Nanobody replacements at a helical site on a plasmid stabilization protein

The target was a plasmid stabilization protein from Alphaproteobacteria. The site was a helical surface in its N-terminal half, where alanine, valine and leucine side chains lay among polar and charged ones.

Target sequence: MRLEFSPAADADLAGIASFIARDNVPRALTFVDELQASCERLLEYPQSGTPRSEIREGLRSKPHGSYVIFYDVGPQVVRIQRILHGARDIGAILSVS

Starting nanobody (VHH, 115 residues): EVQLVESGGGLVQTGDSLRLSCAASGSLSFAATYAWFRQAPGKQRELVARVRISGAAEYADFAKVRFTISRDTAKQTVYLQMSSLRPEDTAVYYCAVDSRGTAYWGQGTQVTVSS

Modelled complex:
């Protein structure tokens, strides 16, 4: 089973790193690496996240600190769709995709 | 103990290419993550690209088409190939490494792109 990041999730990671680098340069790279490790742990229990079918069929979520990882599960793949700050209007952000 | 040394920066013309290198001295985890950040005058530091030992890489939107990050694990070295350079790419470029949860940063190399 493999882990894939959507283009949007890659952009989310880059944006999170840049955002943290504004105030905490040492933390910018290590925090994003922790987020990615959190995503990798989904390979052990892909169905462990909270179902979010109210947003999109098959979508699940997993919290990591102040961020929420949105993902779905294919036959041999976990797909990370977005990584968003939890205080954001997630419904509005994800309704466009 | 770990020290990062960037090289390859300089003054170039719009449309030119540059290859930045960053070599680590000292002992890093072979699973370390390497990244390039940049900081333009008057702007905040931002991620350019990040690469893991698997070769998986993430790019900022401005870098996706024109820049390529790569690594040589045996030499503990990360590269940034920059193509079609523009004046807005003018910045200090910083190498960064996360080894076992500890971040190391280089002192930066200046890239200046003239119009």
């Amino acid at each position: 089973m493999r882990l894939e990041f959507s283009p949007a999730a890659d952009a989310d990671l880059a944006g999170i790193a840049s955002f943290i680098a504004r105030d905490n340069v040492p933390r910018a790279l290590t925090f994003v690496d922790e987020l990615q490790a959190s995503c990798e742990r989904l390979l052990e229990y892909p169905q462990s996240g909270t179902p979010r079918s109210e947003i999109r069929e098959g979508l699940r979520s997993k919290p990591h600190g102040s961020y929420v990882i949105f993902y779905d599960v294919g036959p041999q793949v976990v797909r990370i769709q977005r990584i968003l700050h939890g205080a954001r209007d997630i419904g509005a952000i994800l309704s466009v995709s | 103990e770990v020290q990062l040394v960037e090289s390859g920066g300089g003054l170039v013309q719009t449309g030119d290419s540059l290859r930045l290198s960053c070599a680590a001295s000292g002992s890093l985890s072979f699973a370390a993550t390497y990244a390039w950040f940049r900081q333009a005058p008057g702007k905040q530091r931002e991620l350019v690209a990040r690469v893991r030992i698997s070769g998986a890489a993430e790019y900022a939107d401005f870098a996706k088409v024109r820049f390529t990050i790569s690594r040589d694990t045996a030499k503990q070295t990360v590269y940034l190939q920059m193509s079609s350079l523009r004046p807005e790419d003018t910045a200090v470029y910083y190498c960064a490494v996360d080894s076992r949860g500890t971040a190391y940063w280089g002192q930066g190399t200046q890239v200046t792109v003239s119009s």

Residues were numbered sequentially along each chain, without an antibody numbering scheme. All structures and binding outcomes were computational predictions, and none was measured.

In the starting model, the binder's framework residues Phe37, Gln44, Arg45, Leu47 and Trp105 covered the target between Ala14 and Ala28. Its complementarity-determining regions (CDRs) mostly met the stretch from Leu29 to Gln36, with binder Thr33, Arg50 and Asp98 gathered around target Asp33. Each step made one or two replacements in the template, meaning the best design up to that point, and was compared with it.

Step 1. The CDR3 replacement p.Asp98Thr was predicted to diminish binding greatly. Asp98 had rested against target Leu29, Thr30 and Asp33, despite sharing a negative charge with the last. Thr98 made no consistent contact, and binder Thr33, Ala35 and Arg50 also lost packing. Removing the like charge was therefore not sufficient, perhaps because threonine branches close to the backbone and fitted this space poorly. The starting design remained the template.

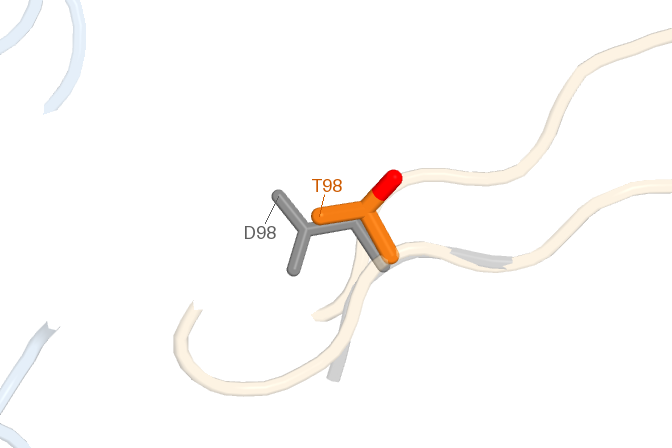
Close-up of p.Asp98Thr with the template laid onto the variant's pose, showing the old side chain in gray and the new in orange, with no target residue (blue where drawn) in range. Only one of the repeated predictions is pictured each time, with dashes for its possible hydrogen bonds; a bond that most other predictions lack is treated as absent in the text.

Step 2. With p.Tyr59Glu in CDR2, predicted binding was sharply reduced. Tyr59 had only grazed target Ala14, yet the variant could not be placed reliably on the target. So small a contact did not explain the loss, although an added negative charge beside binder Glu58, itself near target Asp10, may have been unfavorable. The replacement was discarded.

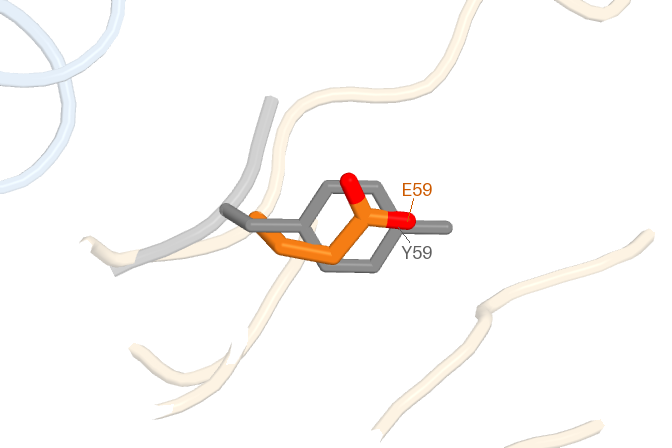
The p.Tyr59Glu variant laid onto the template's pose, with no target residue near enough to draw.

Step 3. A variant carrying p.Thr33Val + p.Asp98Glu, in CDR1 and CDR3, was predicted to bind far worse and was dropped. Binder Thr33 had hydrogen-bonded to target Asp33, which valine, lacking a hydroxyl, cannot do. Glutamate kept the negative charge at position 98 on a longer side chain. The binder adopted a different pose in which neither new residue held a contact, and the effects of the two could not be separated.

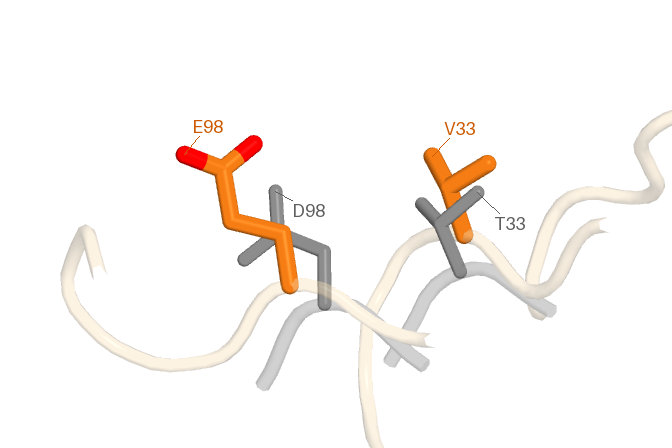
Close-up of p.Thr33Val + p.Asp98Glu, with the template superposed on the variant's pose and no target residue in range.

Step 4. Predicted binding fell steeply with p.Ala35Leu + p.Arg50Asn, in CDR1 and CDR2. Ala35 had sat against target Leu29, while Arg50 had lain across Leu29 and Val32, formed a salt bridge with Asp33 and hydrogen-bonded to Gln36. The pose changed, and neither new side chain engaged the target consistently. Leucine may have been too bulky, or the neutral asparagine too short to stand in for arginine, or both. The template was retained.

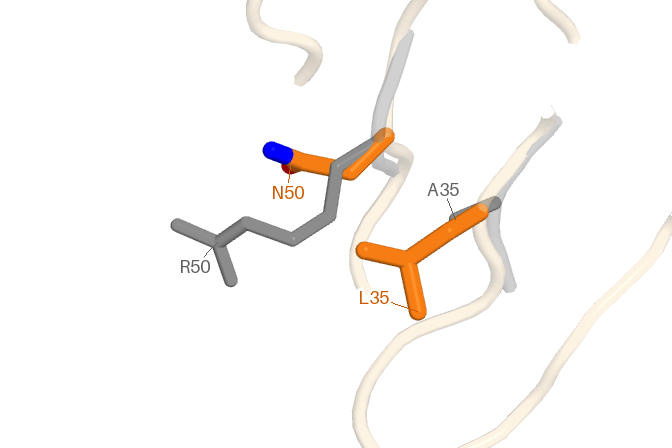
The pair p.Ala35Leu + p.Arg50Asn, with the template laid onto the variant's pose and no target residue close enough to show.

Step 5. The replacement p.Gly101Asp in CDR3 was predicted to diminish binding severely and was not kept. Gly101 had made only marginal contact with target Thr30, and the variant had no dependable pose. The contacts left the cause open. The loop may have needed glycine's backbone freedom, or another carboxylate may have been repelled by the acidic part of the site.

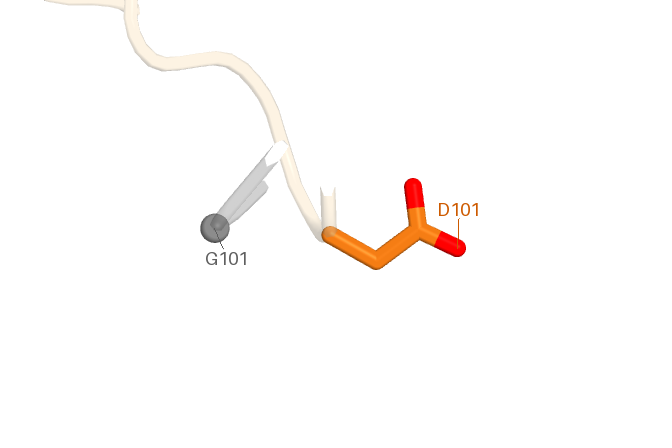
The p.Gly101Asp variant superposed on the template's pose, with no target residue within drawing distance.

Step 6. On its own, p.Arg50Ser in CDR2 left predicted binding much reduced. No reliable placement emerged, and serine has neither the length to span target Leu29 and Val32 nor the charge to pair with Asp33. Unlike step 4, this step isolated position 50, suggesting that arginine's long aliphatic stem and charged tip helped anchor the interface. Arg50 stayed in the template.

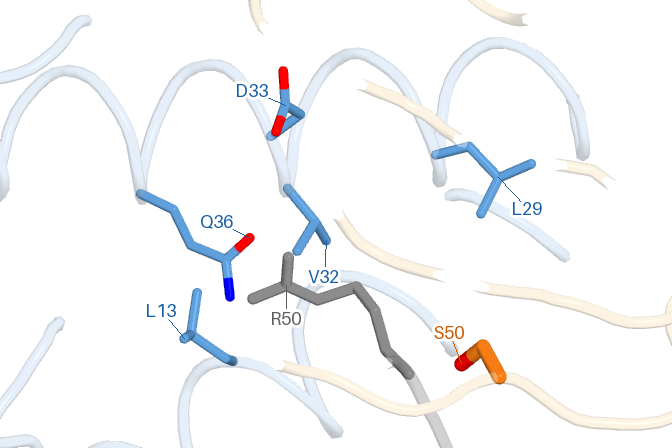
Close-up of p.Arg50Ser with target Leu13, Leu29, Val32, Asp33 and Gln36.

Step 7. The combination p.Arg52Thr + p.Asp98His, in CDR2 and CDR3, was predicted to bind much worse. Arg52 had leaned on target Gln36, and Asp98 on Leu29, Thr30 and Asp33. The variant's pose was too uncertain for new contacts to be assigned. Losing a positive charge near an acidic surface and crowding position 98 with a ring were both plausible causes. Neither replacement was carried forward.

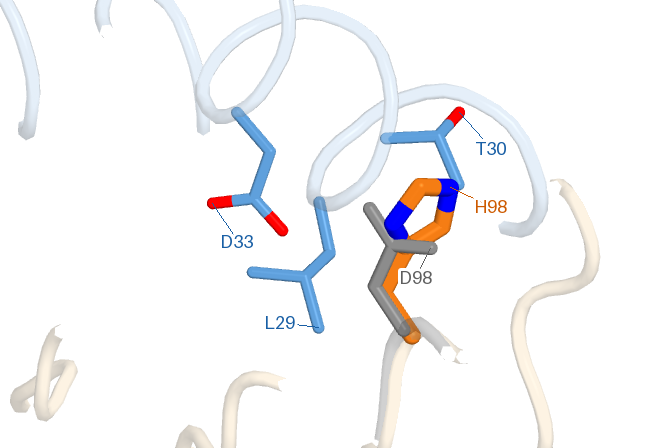
Close-up of p.Asp98His, with the variant laid onto the template's pose beside target Leu29, Thr30 and Asp33.

Step 8. A large reduction in predicted binding followed p.Thr33Ile in CDR1. The hydrogen bond and packing between binder Thr33 and target Asp33 disappeared, and the binder moved to another pose in which isoleucine found no regular partner. Together with step 3, this suggested that a hydrocarbon side chain could not substitute for a hydroxyl facing the target's carboxylate. Threonine was retained.

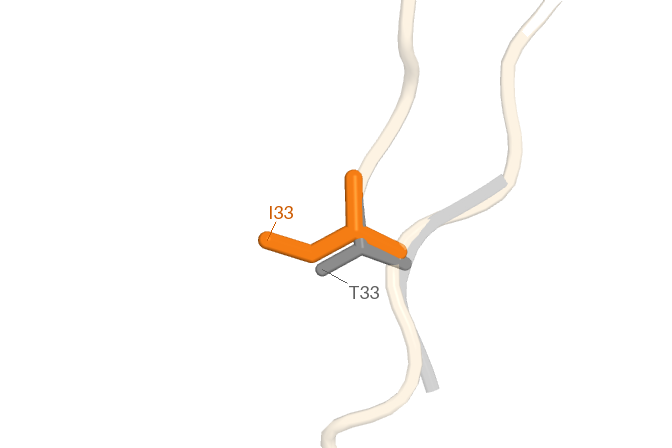
Close-up of p.Thr33Ile, with the template laid onto the variant's pose and no target residue near enough to appear.

Step 9. Together, p.Arg52Ser + p.Ala96Ser, in CDR2 and CDR3, were predicted to diminish binding strongly. Arg52 had contacted target Gln36, whereas Ala96 had only brushed Leu29, and the variant could not be positioned with confidence. Steps 7 and 9 both removed Arg52, which hinted that it mattered, but each included a second replacement that could have been responsible. The template did not change.

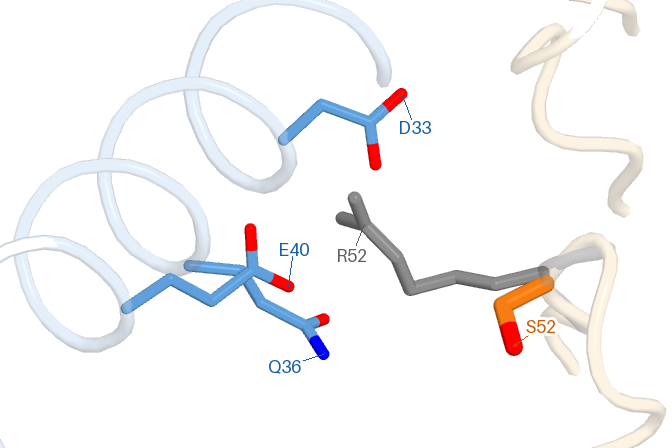
Close-up of p.Arg52Ser, with the variant laid onto the template's pose beside target Asp33, Gln36 and Glu40.

Step 10. Predicted binding was essentially unchanged by p.Glu58Asp in CDR2. Glu58 had packed against target Asp10, bringing two negative charges close together. The shorter aspartate kept the packing without that close approach, and binder Phe37 gained a contact with target Leu29. These changes brought no clear benefit, possibly because the position remained acidic, and the starting design continued as the template.

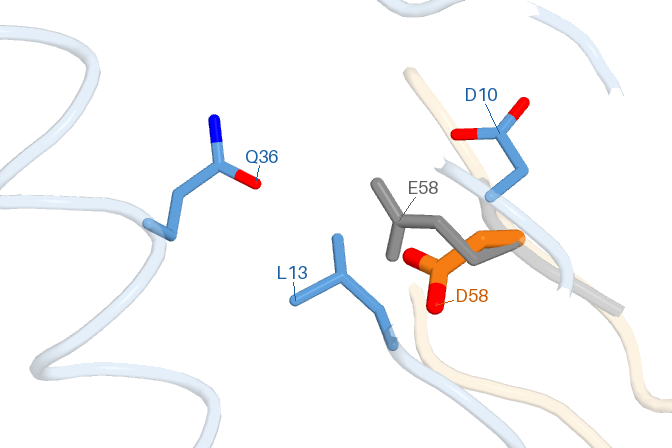
The replacement p.Glu58Asp with target Asp10, Leu13 and Gln36.

Step 11. The pair p.Glu58Thr + p.Asp98Asn, in CDR2 and CDR3, was predicted to boost binding. Thr58 lay against target Ala14, where Glu58 had faced Asp10. Asn98 preserved the packing on target Leu29 and Thr30 and exchanged the like-charge contact with Asp33 for a hydrogen bond. Asparagine has nearly the shape of aspartate but carries a neutral amide that can donate hydrogen bonds, which may explain why it was accommodated when threonine at position 98 was not. Both replacements removed a likely repulsion, so neither could be credited alone. This variant became the template.

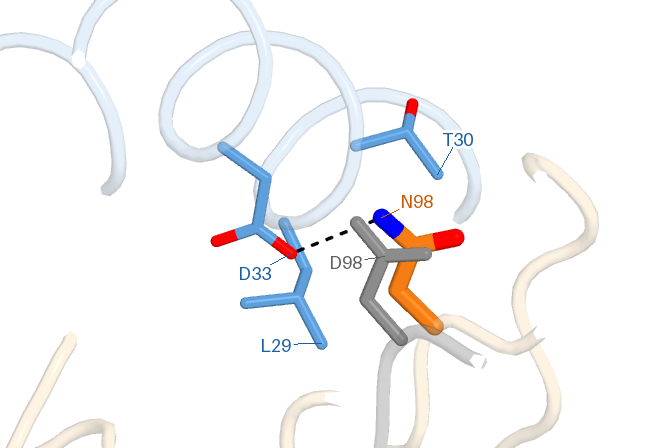
Close-up of p.Asp98Asn with target Leu29, Thr30 and Asp33.

Step 12. With p.Ala103Gly in CDR3, predicted binding was improved. Ala103 had pressed on target Pro26, whereas glycine only skimmed Pro26 and Thr30. The new contacts appeared in the framework: binder Phe37 reached target Val25, and binder Arg45 packed against Ala21 and hydrogen-bonded to its backbone. Removing a methyl group may have let the framework settle closer to the target. Gly103 joined Thr58 and Asn98 in the new template.

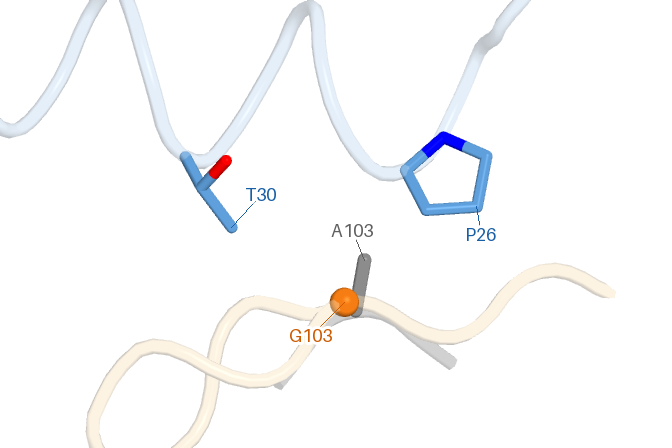
The replacement p.Ala103Gly beside target Pro26 and Thr30.

Step 13. The CDR1 variant p.Thr33Asp was predicted to bind far worse. The binder's new aspartate still touched target Asp33, but the hydrogen bond gave way to two neighboring negative charges. As in steps 3 and 8, the side chain lacked a hydrogen-bond donor, and here repulsion probably added to the cost. The template kept Thr33.

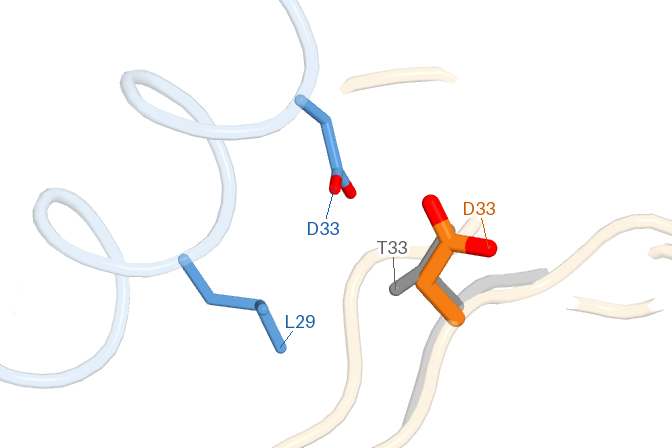
The binder replacement p.Thr33Asp with target Leu29 and Asp33.

Step 14. The replacement p.Tyr59Val in CDR2 left predicted binding about the same. The faint contact between Tyr59 and target Ala14 was lost, and valine established none of its own. The aromatic ring thus seemed dispensable, pointing to the introduced glutamate as the likelier problem in step 2, although the two steps used different templates. Valine was not adopted.

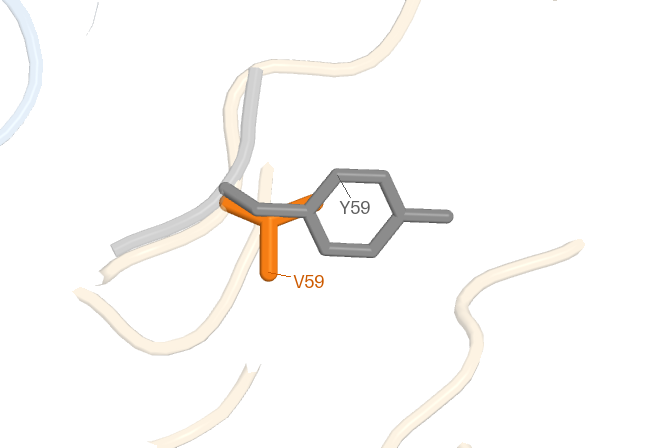
Close-up of p.Tyr59Val, with no target residue close enough to be drawn.

Step 15. Predicted binding was reduced by p.Gly103Ser in CDR3. Serine packed against target Pro26 and hydrogen-bonded to its backbone, and binder Gln44 gained a hydrogen bond to target Arg22. However, the Phe37 and Arg45 contacts acquired in step 12 were lost. Like alanine, serine appeared to hold the framework slightly away from the target, at a cost that its new contacts did not repay. Gly103 was kept.

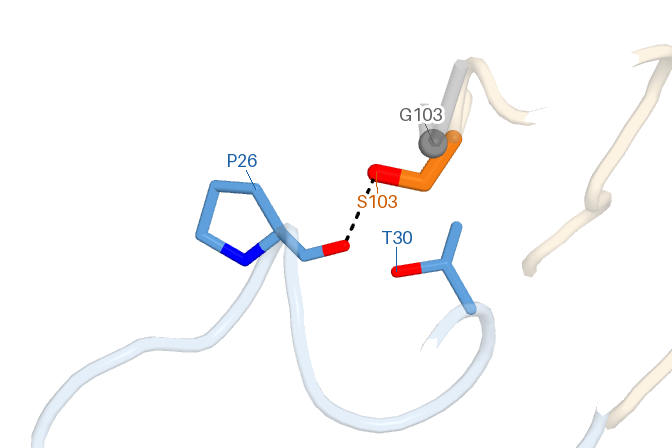
Close-up of p.Gly103Ser with target Pro26 and Thr30.

Step 16. The CDR3 variant p.Tyr104Phe was predicted to bind about as well as the template. Both rings made only glancing contact with target Pro26, so the tyrosine hydroxyl appeared to contribute little. The template was left as it stood.

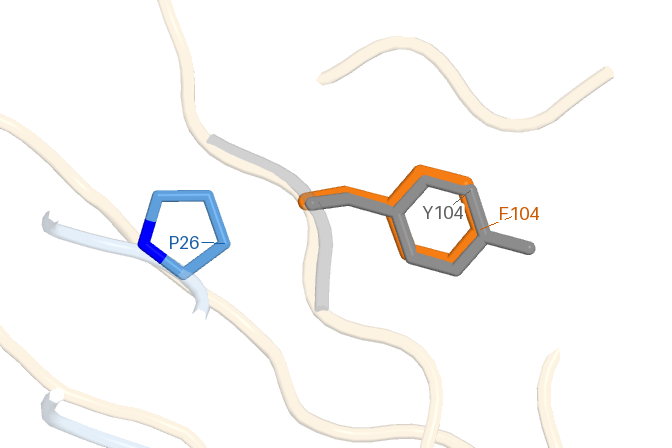
The replacement p.Tyr104Phe beside target Pro26.

The best design overall was the template from step 12, carrying p.Glu58Thr + p.Asp98Asn + p.Ala103Gly. It was predicted to bind far better than the starting nanobody, and its interface was modelled with confidence.

Final sequence: EVQLVESGGGLVQTGDSLRLSCAASGSLSFAATYAWFRQAPGKQRELVARVRISGAATYADFAKVRFTISRDTAKQTVYLQMSSLRPEDTAVYYCAVNSRGTGYWGQGTQVTVSS

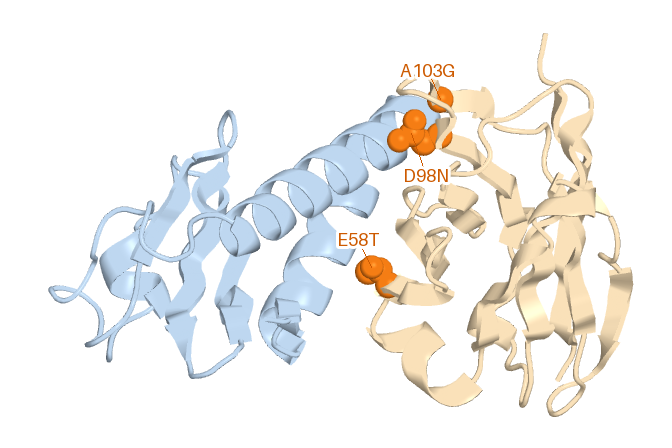
The whole final complex, with the target in pale blue, the binder in pale orange and the side chains that differ from the start as orange spheres.

Taken together, the predictions favored a binder that met target Asp33 with hydrogen-bond donors and positive charge: a threonine hydroxyl at binder position 33, a long arginine at 50 and a neutral amide at 98. Binder Arg52 extended this pattern through a salt bridge to target Glu40 in the final model, and position 58 was uncharged. Single replacements supported the roles of Thr33 and Arg50, whereas the case for Arg52, Thr58 and Asn98 rested on paired ones.

The rest of the modelled interface was largely close packing. Binder Ala35 sat on target Leu29, and the hydrophobic framework residues Phe37, Leu47 and Trp105 covered the target's alanines, Val25 and Pro26. Binder Arg45 added hydrogen bonds to the target backbone at Ala21 and Arg22. Glycine was favored at binder position 103, apparently because it left room for the framework to approach, while valine at 59 and phenylalanine at 104 made little difference. The predictions disfavored new acidic residues at binder positions 33, 59 and 101, hydrophobic side chains at 33, a short side chain at 50, threonine at 98, and even a small side chain at 103.